Biochemist: The target is a RidA family protein from Pseudomonadota: MIIRTNPDVGYLGADIFDAFAFRQSVKAGDTYYYAGVAPLKGTLDSLELVGKDDMTAQFNYILDVIDACLKADGLDRSKLATWTFYTTDIKAFMEVMPGILGPWVGEHRPSSTTVEVRAFVHPDQLLEITATAVAA

The starting binder is a nanobody: EVQLVESGGGLVQAGGSLGLSCSASGLPIRYSSVGWYRQAPGKQREFVARITTKGETNYADTVKGRFTISRDNAKNTVYLQMNSLKPEDTAVYYCSSKFFSYFHYWGQGTLVTVSS

Where do they meet?

Structural biologist: The nanobody's CDR1 and CDR2 lie against a target loop carrying Leu44 and Asp45. CDR3 covers a hydrophobic patch including target Phe20, Leu40, Leu47, Val121 and Pro123. Numbering is sequential along each chain, not an antibody scheme. All structures and outcomes here are predicted rather than measured.

Biochemist: What does F100S do in the first round?

Structural biologist: Phe100 in CDR3 rests against target Ile16, Phe20, Leu40, Leu47 and Val121. Serine comes out far behind in the prediction. No reliable pose emerges, probably because a small polar group cannot cover that greasy surface.

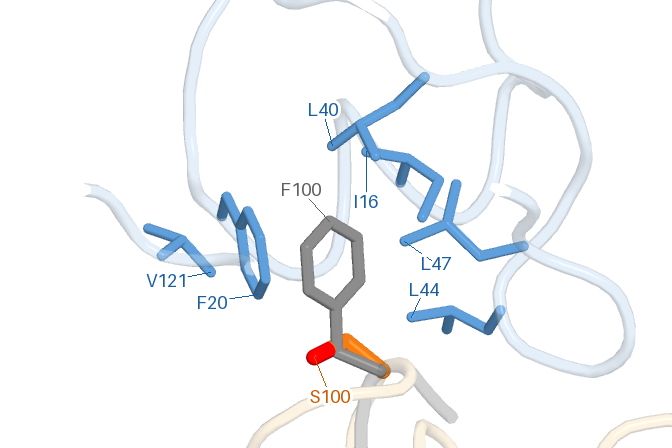
F100S near target Phe20 and Leu47, with the old side chain gray, the new one orange and target residues blue. Only one of the repeated predictions is pictured each time, with dashes for its possible hydrogen bonds; only those that persist from model to model count as bonds in the text.

Biochemist: And Y31V+S33M+Y102W?

Structural biologist: In CDR1, Tyr31 touches target Asp18, Ala19 and Leu44, and Ser33 grazes target Asp45. In CDR3, Tyr102 meets target Pro123. The combination is superior by the score and becomes the current lead.

Val31 keeps only target Leu44, Met33 leans on target Asp45, and Phe100 loses target Ile16. Trp102 spreads across target Leu40, Leu47, Val121, His122 and Pro123, and hydrogen-bonds to Val121's backbone. Its broad indole, with an NH donor, plausibly suits this patch, though no edit can be credited alone.

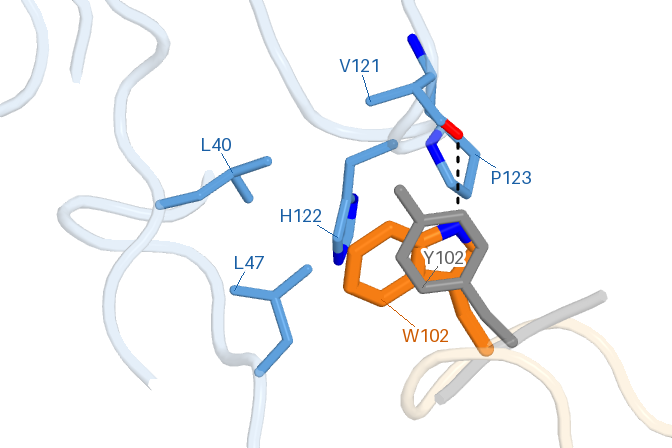
Y102W beside target Leu40, Leu47 and Val121 to Pro123.

Biochemist: What about V31R+K54R+S101T?

Structural biologist: Val31 touches target Leu44, Lys54 in CDR2 forms a salt bridge with target Asp15, and Ser101 hydrogen-bonds to target Leu47's backbone. The predicted effect is negative. Arg31 adds packing and a backbone hydrogen bond at target Ala19, and Thr101 keeps serine's bond while reaching target Ser46. Arg54, however, only brushes target Thr43 and Asp45, so the lost bridge may outweigh those gains.

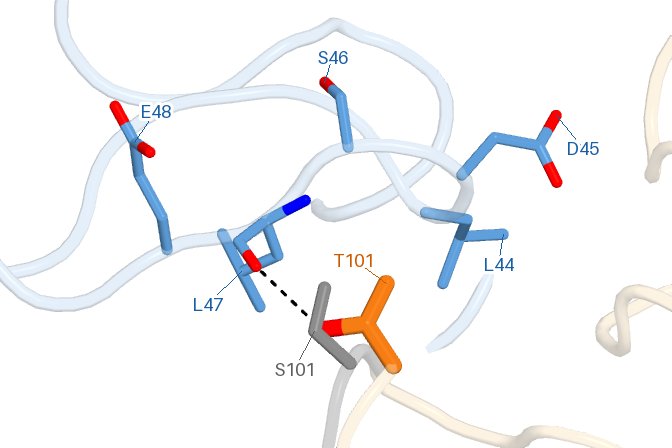
S101T beside target Ser46 and Leu47.

Biochemist: How does V31P+F99Y+W102M fare?

Structural biologist: Val31 sits on target Leu44, Phe99 on target Phe20, and Trp102 across the hydrophobic patch. This variant is far less likely to bind, by the model, and has no dependable placement. Losing the indole could be responsible, as could proline's backbone constraint or the added hydroxyl.

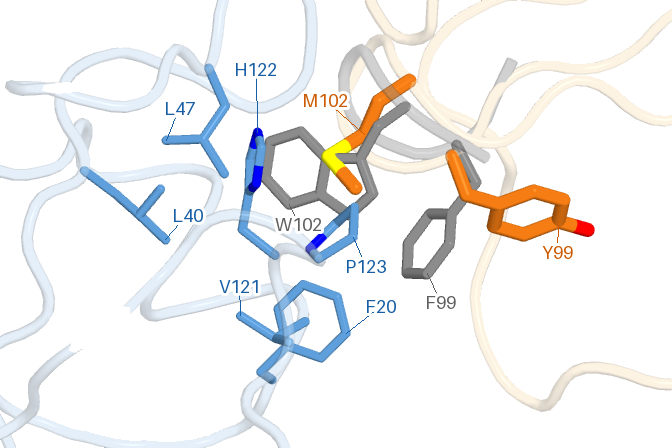
W102M+F99Y laid onto the earlier pose, near target Phe20, Leu47 and Val121.

Biochemist: What happens with F100L?

Structural biologist: Phe100 now contacts target Phe20, Leu47 and Val121. Leucine comes out ahead in the prediction and is carried forward. It retains the first two contacts, so the contacts alone don't explain the gain. Taken with serine, it suggests this position needs hydrophobic bulk but no ring.

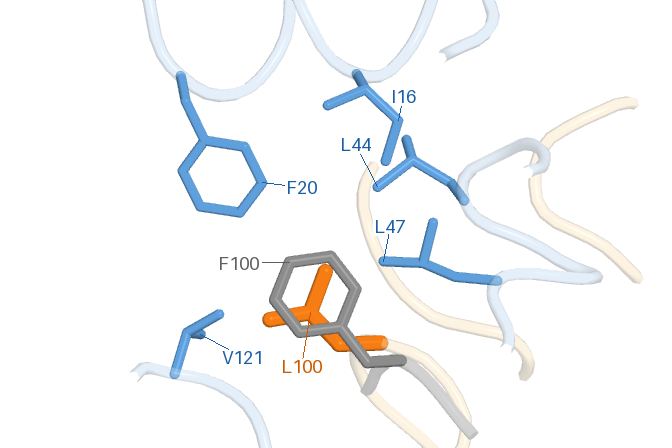
F100L near target Phe20, Leu47 and Val121.

Biochemist: And T53I+K54N+W102S?

Structural biologist: Thr53 in CDR2 nestles against target Leu44 and Asp45, hydrogen-bonding to the latter through both backbone and side chain. Lys54 pairs with target Asp15, and Trp102 covers the patch. The set is computed to be strongly unfavorable. The model finds no convincing pose, perhaps because a hydroxyl, a charge and a large ring vanish together.

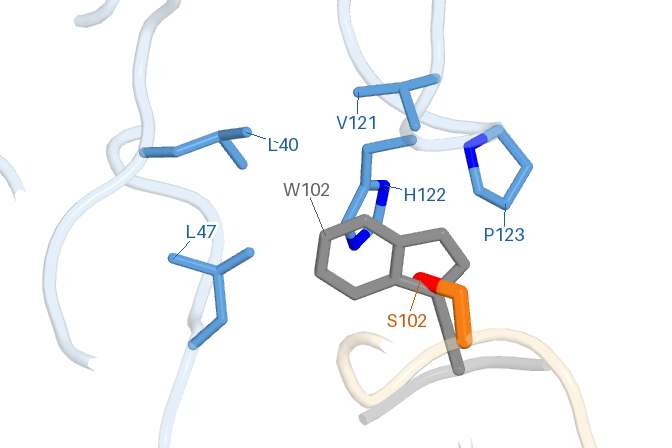
W102S laid onto the earlier pose, near target Leu40, Val121 and Pro123.

Biochemist: What does V34M+F103Y do?

Structural biologist: Val34 in CDR1 has no lasting target contact, and Phe103 in CDR3 skims target Val121. The predicted effect is positive, making this the current lead. Tyr103 hydrogen-bonds to target Val121's backbone, Met34 still makes no consistent contact, and Leu100 loses target Leu47. The new hydroxyl is a likely contributor, but an indirect effect of methionine remains possible.

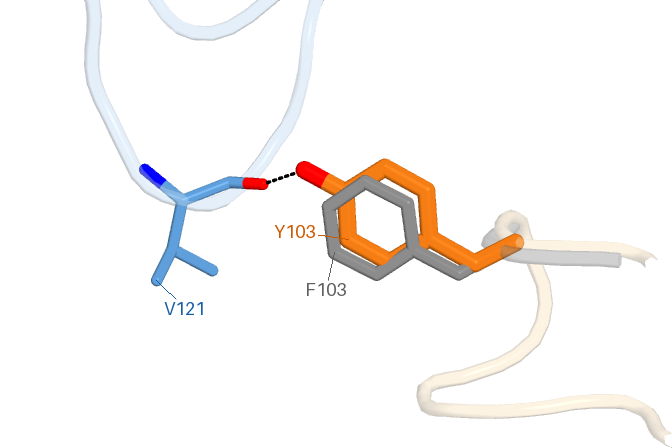
F103Y beside target Val121.

Biochemist: How about T52K?

Structural biologist: Thr52 in CDR2 lies against target Asp45. The prediction is essentially unchanged, so threonine stays. Lys52 touches the same aspartate, while Lys54 loses its bridge to target Asp15. Extra positive charge near one acid may offset losing the other.

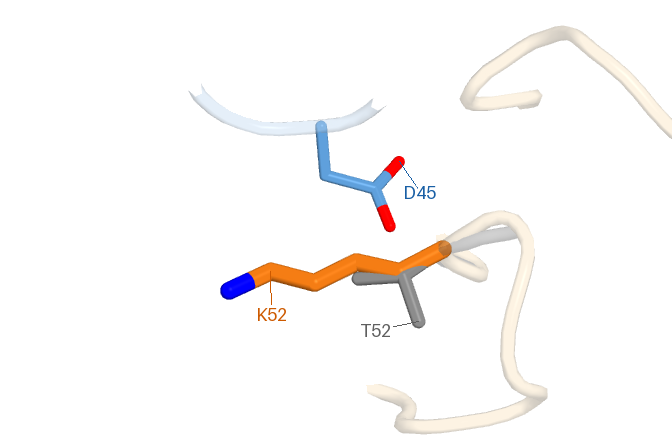
T52K beside target Asp45.

Biochemist: And the round with T53R+K54Q+Y103F?

Structural biologist: Thr53 bonds to target Asp45, Lys54 to target Asp15, and Tyr103 to target Val121's backbone. The variant is far inferior by the score and cannot be placed with confidence. Disturbing three polar anchors at once is the probable cause.

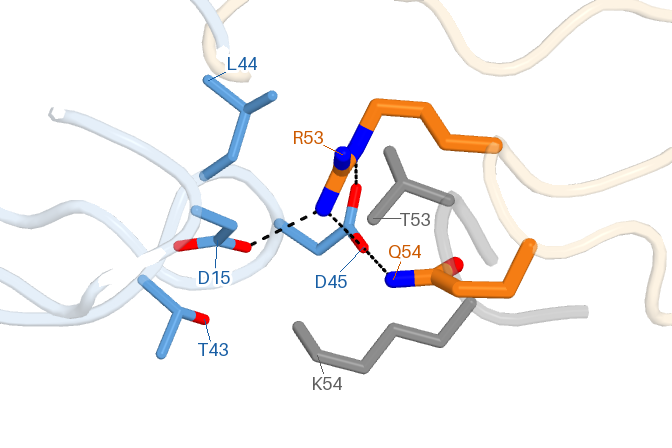
T53R+K54Q near target Asp15, Leu44 and Asp45.

Biochemist: What comes of T53A+S101K?

Structural biologist: Thr53 holds target Asp45 with two hydrogen bonds, and Ser101 bonds to target Leu47's backbone. The pair comes out far behind in the prediction. Ala53 keeps its backbone bond and its contact with target Leu44, but has no hydroxyl to offer. Lys101 trades serine's bond for contact with target Asp45 and Ser46. Met33 also loses target Asp45 and Lys54 its bridge, suggesting a wider loosening.

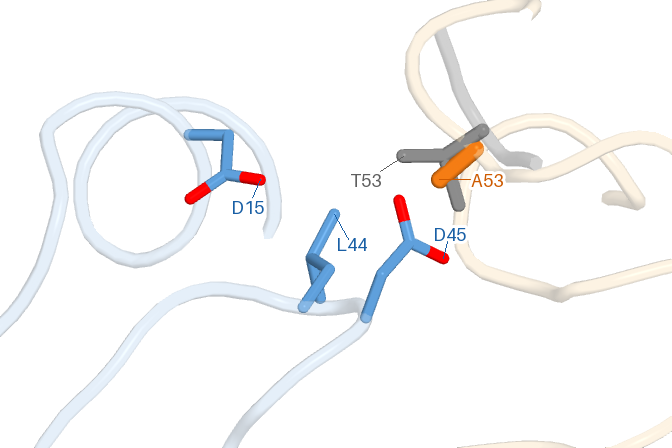
T53A near target Asp15, Leu44 and Asp45.

Biochemist: What about F99I?

Structural biologist: Phe99 in CDR3 leans on target Phe20. With isoleucine, the design is less likely to bind, by the model. Ile99 makes no persistent contact, although Leu100 regains target Leu47. The shorter, branched side chain probably cannot reach where the ring does.

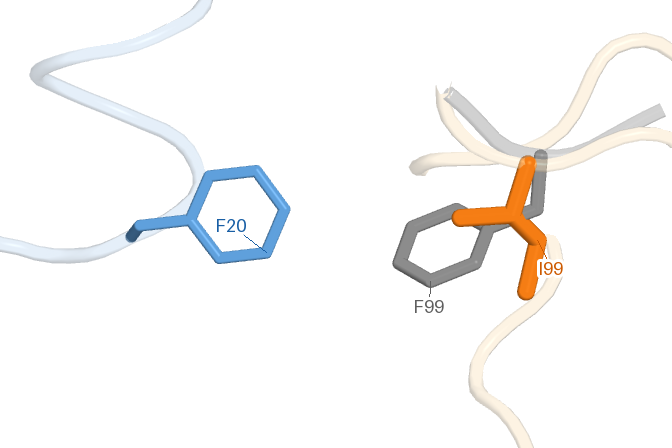
F99I beside target Phe20.

Biochemist: And T52Y+W102I?

Structural biologist: Thr52 touches target Asp45, while Trp102 spans the patch and bonds to target Val121. These edits are computed to be unfavorable. Tyr52 keeps threonine's contact, but Ile102 reaches only target His122 and Pro123. Leu100 and Ser101 settle against target Leu47, while Met33 and Lys54 lose their aspartate partners. Thinner coverage of the patch is a plausible cause, though tyrosine may contribute.

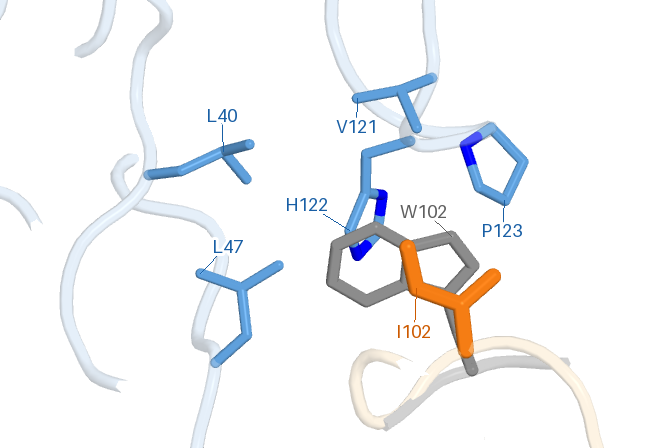
W102I near target Leu47, Val121, His122 and Pro123.

Biochemist: How does T53F+S101F fare?

Structural biologist: Thr53 and Ser101 hydrogen-bond to the same target loop, at Asp45 and Leu47. The predicted effect is strongly negative, with no trustworthy pose. Phenyl rings cannot replace those hydroxyls and may crowd the loop.

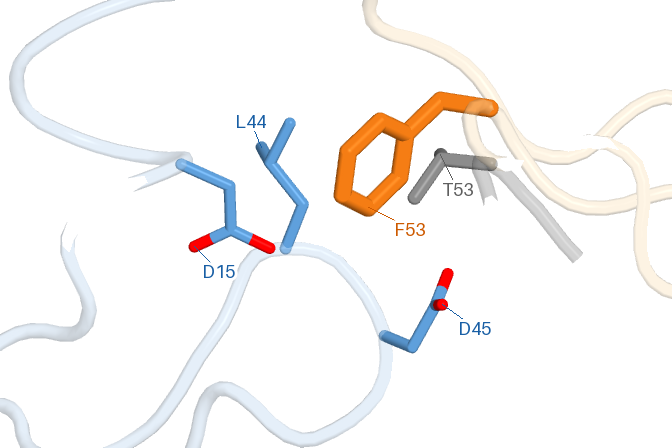
T53F near target Asp15, Leu44 and Asp45.

Biochemist: What does S101G do?

Structural biologist: Ser101 makes its bond to target Leu47's backbone. Glycine comes out about level in the prediction, and the current lead stands. Gly101 has no stable target contact, so that bond seems dispensable, or glycine's flexibility compensates.

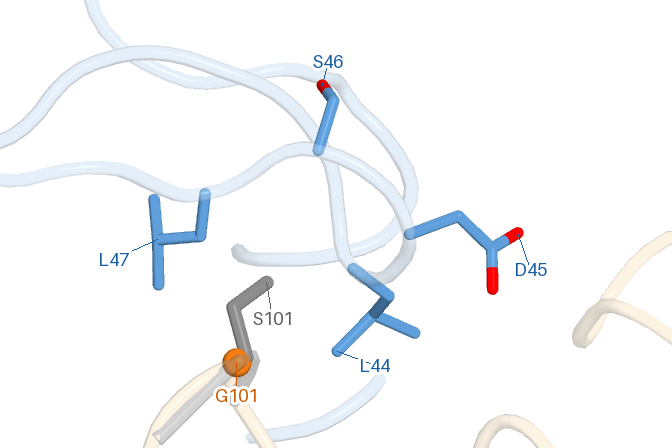
S101G beside target Leu44 to Leu47.

Biochemist: And T53L+F99Y?

Structural biologist: Thr53 touches target Leu44 and bonds twice to target Asp45, while Phe99 meets target Phe20. The result is far inferior by the score. Both replacements keep their packing, but Leu53 makes neither hydrogen bond, and Met33 and Lys54 lose their target aspartates. Packing alone seems a poor substitute for bonding to a carboxylate, although tyrosine's share is unresolved.

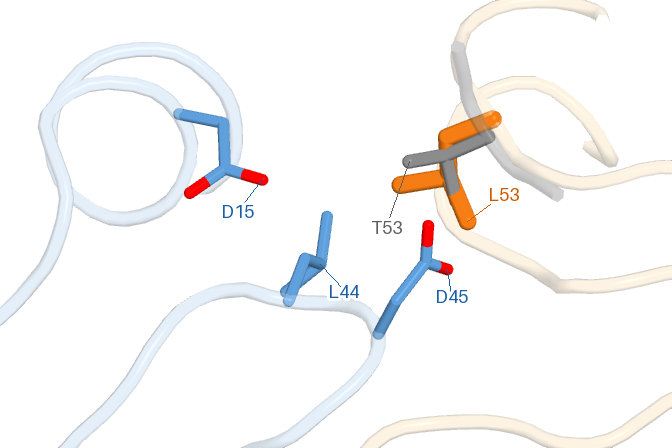
T53L near target Asp15, Leu44 and Asp45.

Biochemist: Which design is best overall?

Structural biologist: The one carrying Y31V+S33M+V34M+F100L+Y102W+F103Y. It comes out far ahead of the start in the prediction, with a confidently modelled interface.

Its sequence is: EVQLVESGGGLVQAGGSLGLSCSASGLPIRVSMMGWYRQAPGKQREFVARITTKGETNYADTVKGRFTISRDNAKNTVYLQMNSLKPEDTAVYYCSSKFLSWYHYWGQGTLVTVSS

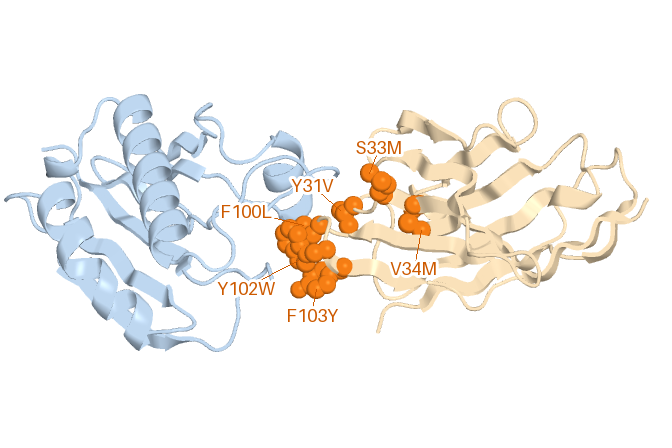
The final complex, with the target pale blue, the binder pale orange and side chains that differ from the start as orange spheres.

Biochemist: So what does this target want from a binder?

Structural biologist: The predictions favor a hydrophobic CDR3 with well-placed hydrogen-bond donors. That means an aromatic Phe99 and an aliphatic Leu100 against target Phe20, a broad Trp102 across the patch, and both Trp102 and Tyr103 bonding to target Val121's backbone.

In CDR2, they favor a small hydroxyl-bearing Thr53 at target Asp45, with Lys54 reaching target Asp15. Every variant replacing Thr53 falls far behind, though each carries other edits too. In CDR1, Val31 and Met33 supply packing on target Leu44 and Asp45.

Binder position 52 tolerates lysine, and 101 tolerates glycine, while larger residues at 101 appear only in losing combinations. By the model, the things to avoid are a small polar residue at 100, losing the rings at 99 or 102, and giving up the hydroxyl at 53.